The binder, a nanobody (VHH), covers a mostly helical surface of a DUF2218 domain-containing protein from Chromohalobacter. This surface mixes histidines with hydrophobic and charged side chains, and extends onto neighbouring loops and a strand.

Target sequence: MPVSHAVVPTTSGSRYINRLCKHWQHKLNVAHDEHQGRVEFDTGVCRLRAEPDALHLSLEAVDAEAREHLEHVVAVHLVRMASREDVDVAWRRDDA

Starting nanobody: QVQLQESGGGLVQAGGSLRLSCAASGRDFVPSQMGWYRQAPGKEREFVATINLPGRTNYADSVKGRFTISRDNAKNTVYLQMNSLKPEDTAVYYCAAVENTGYPRGTGPSDFDYWGQGTQVTVSS

Predicted starting complex, target first:
């Protein structure tokens, strides 16, 4: 399955996990706590992990088309929620 | 609660230009696809243009080369630049949006979950 990763420098990772997960929890299968989150989309899964200085993202999708779509979905939502800081989500794709 | 608000409609002479805007409410709402539809009196609502998150666009044949759709993700707003307007472009223009977390959606009305109230565009000869 296609996989992408991103590391977002931020001290606000737990807040972003909470906002992202609460946004989707009434539409999708979501689990989260202060340090981690998992969002199950129709065509993939995004995992979030908050470290003191970074938010780690992983995205696994059923195919490359779904991966590209979900990369944009996750990134644009995160950028919107990080309105008080400049967040750049640079996906790195695992090609196997 | 998501709301779409169109603006920029009005009366214009044939050959003129208008720019429509549509702002989506909600700081957490980021539509994966936005678009414009129009409905003339006595006709079915018809597709005009769509744009997705990466910026890929699709246009009805009747407007290609004259209309340009764009979006500003920071403002959560979609635009329709309408040039070389013709009397047959007269219609109520509706903004549409969908938040899709699967595959990219198509351009049919059933592919969109949210609709604006519409803005009147009138092109006189």
């Amino acid at each position: 399955m296609p996989v992408s990763h991103a590391v977002v420098p931020t001290t606000s990772g737990s807040r972003y996990i909470n906002r992202l997960c609460k946004h989707w929890q009434h539409k999708l299968n979501v689990a989260h706590d202060e340090h981690q989150g998992r969002v199950e989309f129709d065509t993939g899964v995004c995992r979030l992990r908050a470290e003191p200085d970074a938010l780690h993202l992983s995205l696994e999708a059923v195919d490359a088309e779904a991966r590209e779509h979900l990369e944009h979905v996750v990134a644009v939502h995160l950028v919107r929620m990080a309105s008080r800081e400049d967040v750049d989500v640079a996906w790195r794709r695992d090609d196997a | 609660q998501v709301q779409l608000q169109e603006s920029g409609g009005g009366l214009v002479q044939a050959g003129g230009s208008l720019r429509l805007s549509c702002a989506a409410s909600g700081r957490d709402f980021v539509p994966s696809q936005m678009g414009w539809y129009r409905q003339a009196p006595g006709k079915e609502r018809e597709f005009v243009a769509t744009i997705n998150l990466p910026g890929r666009t699709n246009y009805a044949d009747s407007v290609k080369g004259r209309f340009t759709i764009s979006r500003d993700n920071a403002k959560n707003t979609v635009y329709l630049q309408m040039n070389s307007l013709k009397p047959e472009d007269t219609a109520v223009y509706y903004c549409a949006a969908v938040e899709n977390t699967g595959y990219p959606r198509g351009t049919g009305p059933s592919d969109f979950d949210y609709w604006g109230q519409g803005t009147q565009v009138t092109v006189s000869s």

All structures and outcomes here come from computer predictions of the interface, with nothing measured. Residues are numbered sequentially along each chain, not by an antibody scheme. Each variant makes one replacement in the working design, the best nanobody so far, and is compared with it.

Consider N100D, in CDR3, which is predicted to worsen binding. N100 hydrogen-bonds through its backbone to target H69. The aspartate variant cannot be placed reliably on the target, so the contacts leave the loss unexplained.

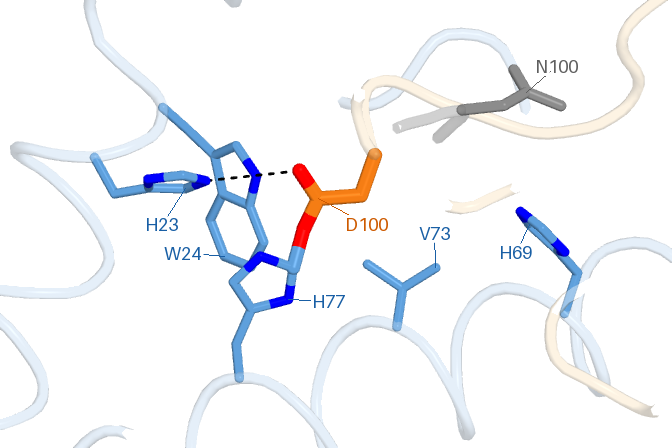
N100D near target H23, W24, H69 and H77, with the old side chain gray, the new one orange and target residues blue. Throughout, dashed lines are the polar contacts of just the one model drawn; some don't hold up in repeat predictions, and the text doesn't count them.

The E99D variant's affinity is estimated to be lower than the working design's. E99, in CDR3, hydrogen-bonds to target H23 and H77 and forms a salt bridge with target K27. Aspartate, one carbon shorter, may not reach all three in this setting, though its pose is uncertain.

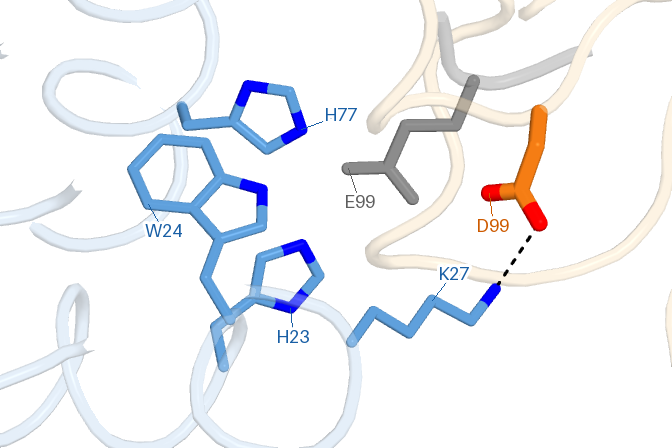
E99D with target H23, W24, K27 and H77.

In the V30N variant, predicted recognition of the target is far poorer. V30, in CDR1, rests against the helical target residues V76, H77 and R80. No dependable pose emerges for the variant, but a polar amide probably suits this partly hydrophobic patch badly.

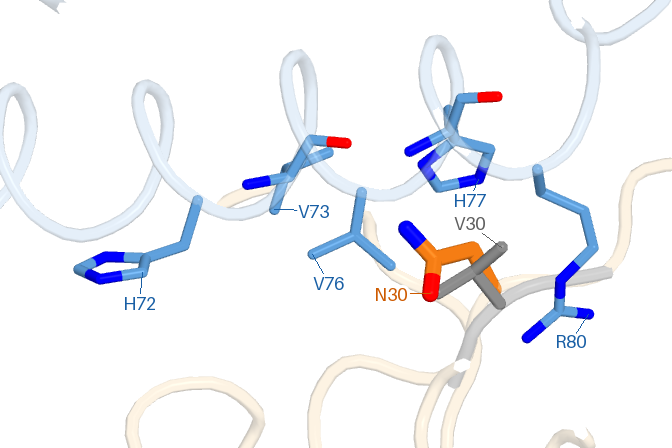
V30N laid onto the earlier design's pose, near target V76, H77 and R80.

Consider Y114F, which is expected to leave binding about the same. Y114, in CDR3, only grazes target K27, and phenylalanine makes no lasting contact. The hydroxyl seems to add little in this design, and tyrosine stays.

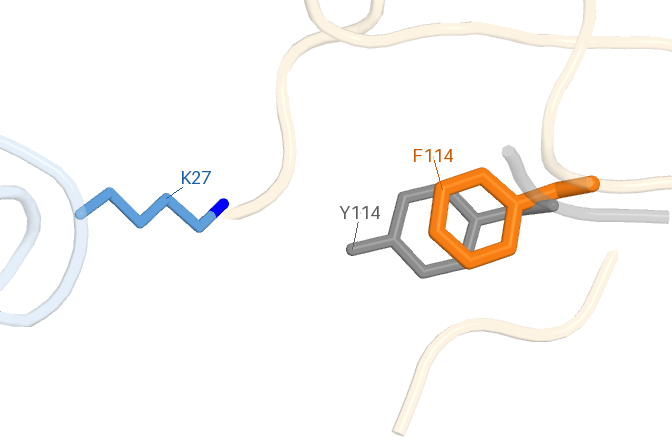
Y114F beside target K27.

The Y103L variant's affinity is estimated to fall below the working design's. Y103, in CDR3, lies against target T43, D63, E65 and A66 and hydrogen-bonds to that aspartate. Leucine lacks both ring and hydroxyl, a plausible cause, although its placement is unresolved.

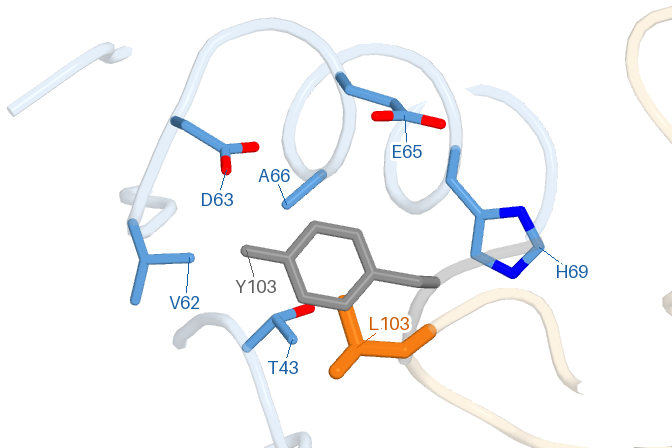
Y103L among target T43, D63, E65, A66 and H69.

With R56K, modelled recognition roughly equals that of the working design. R56, in CDR2, forms a salt bridge with target E68, whereas lysine keeps the charge but finds no steady partner. The bridge appears dispensable here, but the replacement is not adopted.

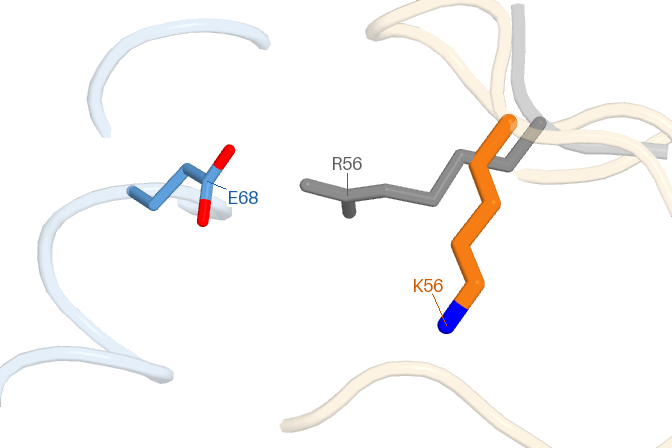
R56K beside target E68.

Consider L53K, which is predicted to weaken binding greatly. L53, in CDR2, nestles against H72, V73 and V76 on a target helix. The variant has no reliable pose, and the cost of burying a charge beside two valines is a likely reason for the loss.

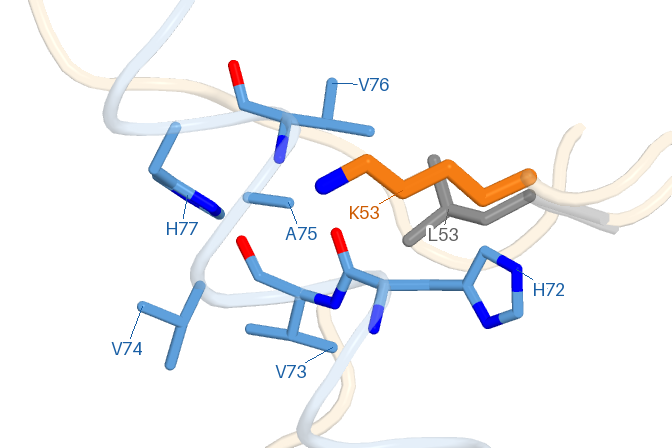
L53K laid onto the earlier design's pose, near target H72, V73 and V76.

The R56T variant's estimated affinity is close to the working design's. Threonine gives up both the positive charge and the bridge to target E68, with no stable contact in return and little apparent cost. The starting nanobody remains the working design.

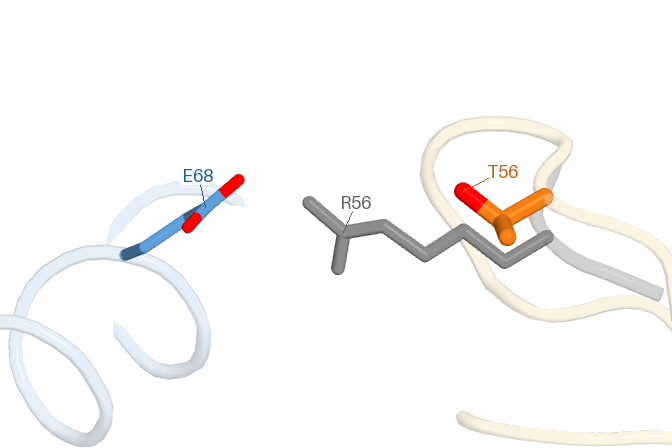
R56T beside target E68.

In the G102H variant, predicted recognition is greatly improved. G102, in CDR3, makes a backbone hydrogen bond to target T43, while histidine only brushes target D42 and H69. Elsewhere, V30 gains a backbone hydrogen bond to target H77, E99 packs against target K27, and N100 bonds to target H23. The bonds from E99 to target H77 and from N100 to target H69 disappear, as does the packing of framework N76 against target R80. The benefit may therefore come from a resettled interface more than from histidine's own contacts. G102H enters the working design.

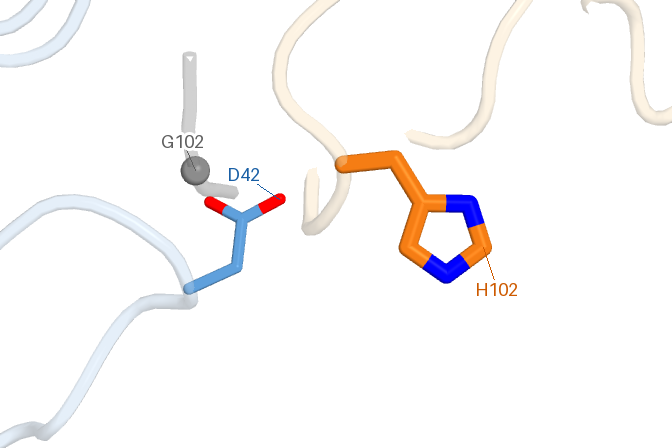
G102H near target D42, with the old binder laid onto the new pose.

Consider V30Y, which makes computed binding much worse. Tyrosine still meets target V76 and H77 and adds target R80, but lacks valine's backbone bond to H77. Backbone bonds also vanish from binder R27 and N73 to target R80, and from binder D28 to target H23. The large ring probably pushes its neighbours out of position.

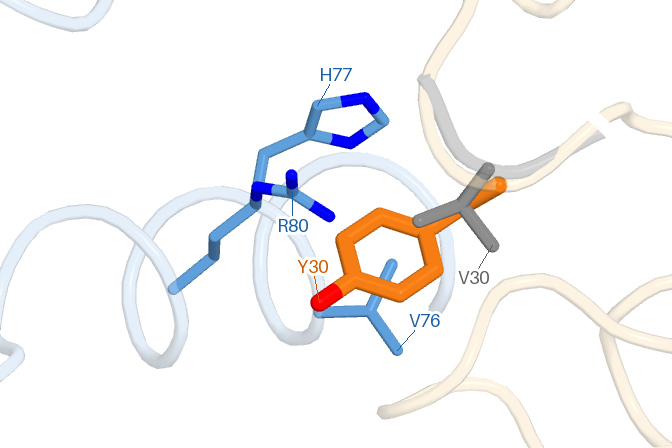
V30Y against target V76, H77 and R80.

The T101I variant's affinity is estimated to be lower than the working design's. Both side chains at this CDR3 position lean on target loop residues K27 and L28. However, V30 loses its bond to target H77 and N100 its bond to target H23, suggesting that the added bulk shifts the binder.

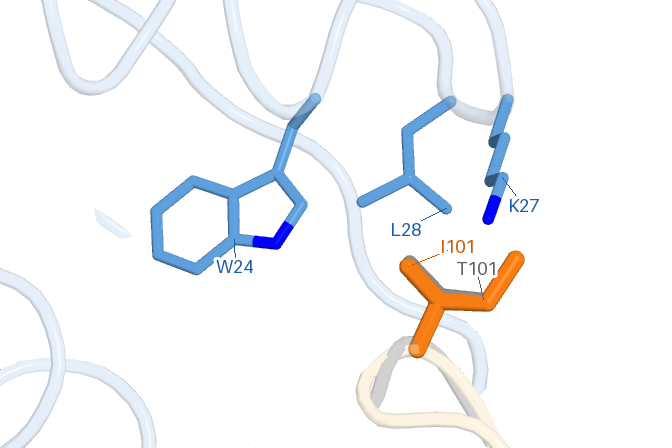
T101I with target W24, K27 and L28.

With E99D, now made alongside H102, predicted recognition improves. Aspartate keeps the salt bridge to target K27 without glutamate's packing there, and N100 gains a hydrogen bond to target H77. Glutamate no longer bonds to the target histidines in this background, which may be why shortening it now carries no penalty. E99D is carried forward.

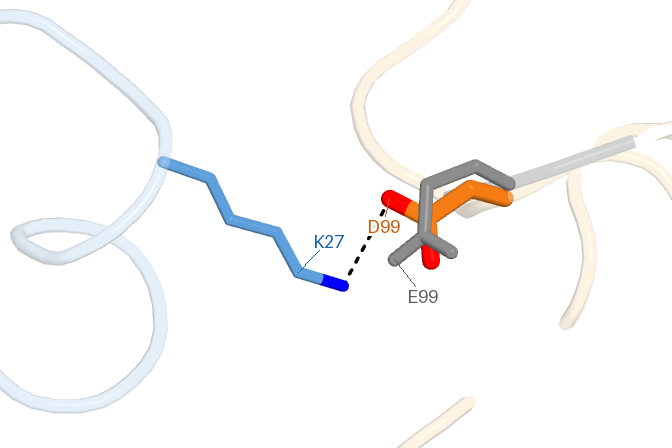
E99D beside target K27.

Consider H102E, which is expected to worsen binding sharply. Histidine lightly touches target D42 and H69, and the glutamate variant cannot be positioned with confidence. Repulsion from the acidic D42 is a reasonable inference.

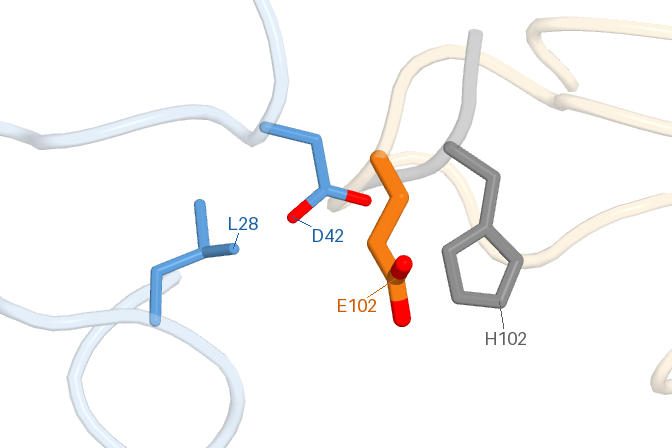
H102E near target L28 and D42.

The T101F variant's estimated affinity is far below the working design's. Phenylalanine adds target W24 to threonine's contacts with target K27 and L28, and a backbone bond to target R80 passes from binder R27 to F29. Yet D99 loses its salt bridge and N100 its bond to target H77. As with isoleucine, extra bulk seems to disrupt the polar contacts nearby.

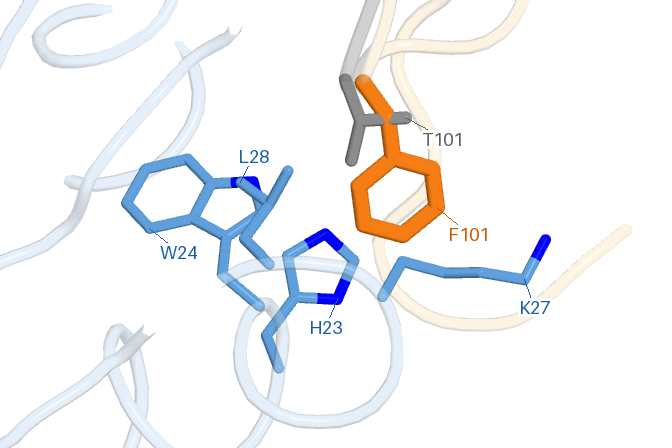
T101F with target H23, W24, K27 and L28.

In the R56N variant, modelled recognition is poorer. The salt bridge to target E68 is lost, and asparagine holds no consistent contact. Lysine and threonine lose the same bridge harmlessly in the starting nanobody, so either it matters more now or asparagine has a cost of its own.

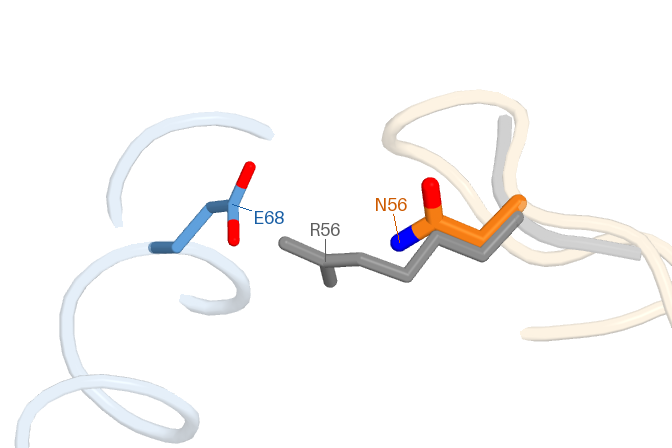
R56N beside target E68.

Consider N100D in the presence of H102 and D99, where it is predicted to improve binding. Aspartate retains asparagine's hydrogen bonds to target H23, W24 and H77, and still packs against H77, though no longer against W24. Binder S32 gains a hydrogen bond to target H69. Position 100 now engages three potential donors, unlike at the start, and these may favor a charged acceptor. N100D joins the working design.

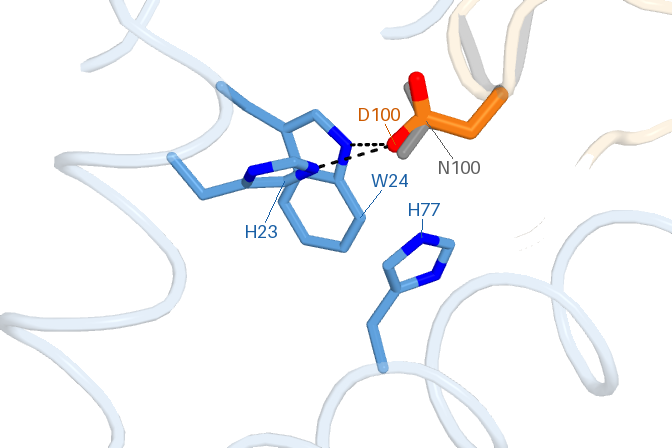
N100D with target H23, W24 and H77.

The Y103L variant's affinity, in this newer background, is again estimated to be lower. Tyrosine lies against target T43, A66 and H69 and bonds through its backbone to target D42, whereas leucine meets only target E65 and H69. Hydrogen bonds from S32 to target H69 and from Y114 to target K27 also go. Gains elsewhere, including a salt bridge from binder D28 to target R19, apparently do not compensate.

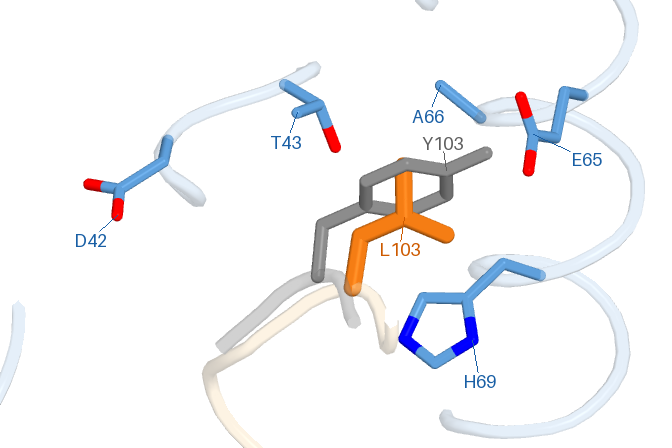
Y103L among target D42, T43, E65, A66 and H69.

In the Y103N variant, predicted recognition is far poorer. Asparagine touches and hydrogen-bonds to target H69 alone, giving up target D42, T43 and A66. Binder D28 again pairs with target R19, and S32 again loses its bond. A small polar side chain seems unable to span the target's loop and helix as tyrosine does.

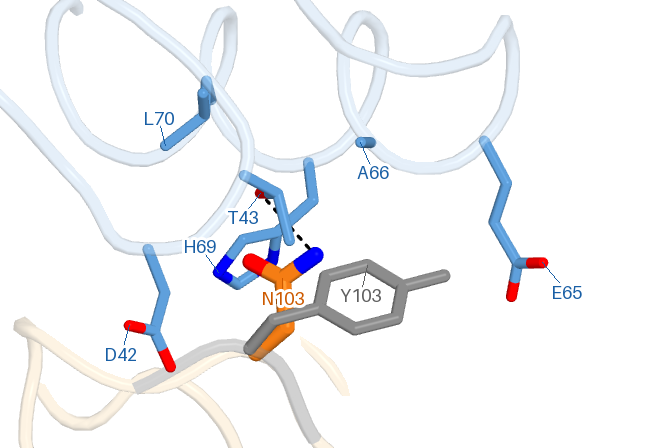
Y103N among target D42, T43, A66 and H69.

The best design overall carries E99D, N100D and G102H, and its predicted binding is far better than the starting nanobody's.

Final sequence: QVQLQESGGGLVQAGGSLRLSCAASGRDFVPSQMGWYRQAPGKEREFVATINLPGRTNYADSVKGRFTISRDNAKNTVYLQMNSLKPEDTAVYYCAAVDDTHYPRGTGPSDFDYWGQGTQVTVSS

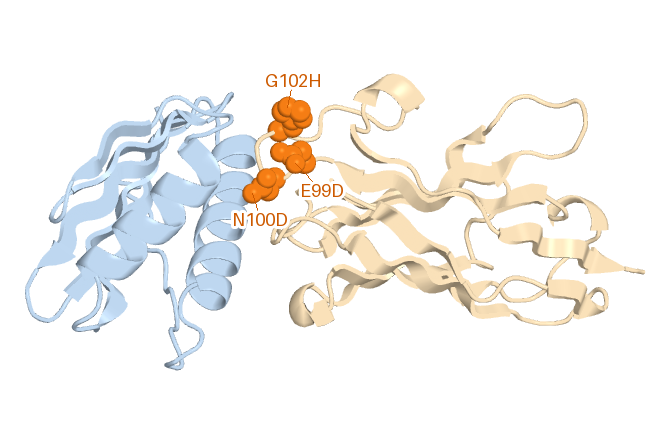
The final complex, with the target pale blue, the binder pale orange and the side chains changed by E99D, N100D and G102H as orange spheres.

The predictions favor a binder that sets the aliphatic V30 and L53 against the target helix running from H72 to H77. In CDR3 they favor histidine at 102, a compact threonine at 101 against target K27 and L28, and tyrosine at 103 across target T43, A66 and H69. With H102 present, aspartate is preferred at 99, pairing with target K27, and then at 100, bonding to target H23, W24 and H77. Either aspartate alone is unfavorable in the starting nanobody. Positions 56 and 114 tolerate some change in that starting background, though arginine facing target E68 remains the safer choice at 56. The predictions argue against a polar or bulky residue at 30, a positive charge at 53, extra bulk at 101, an acid at 102 and smaller side chains at 103.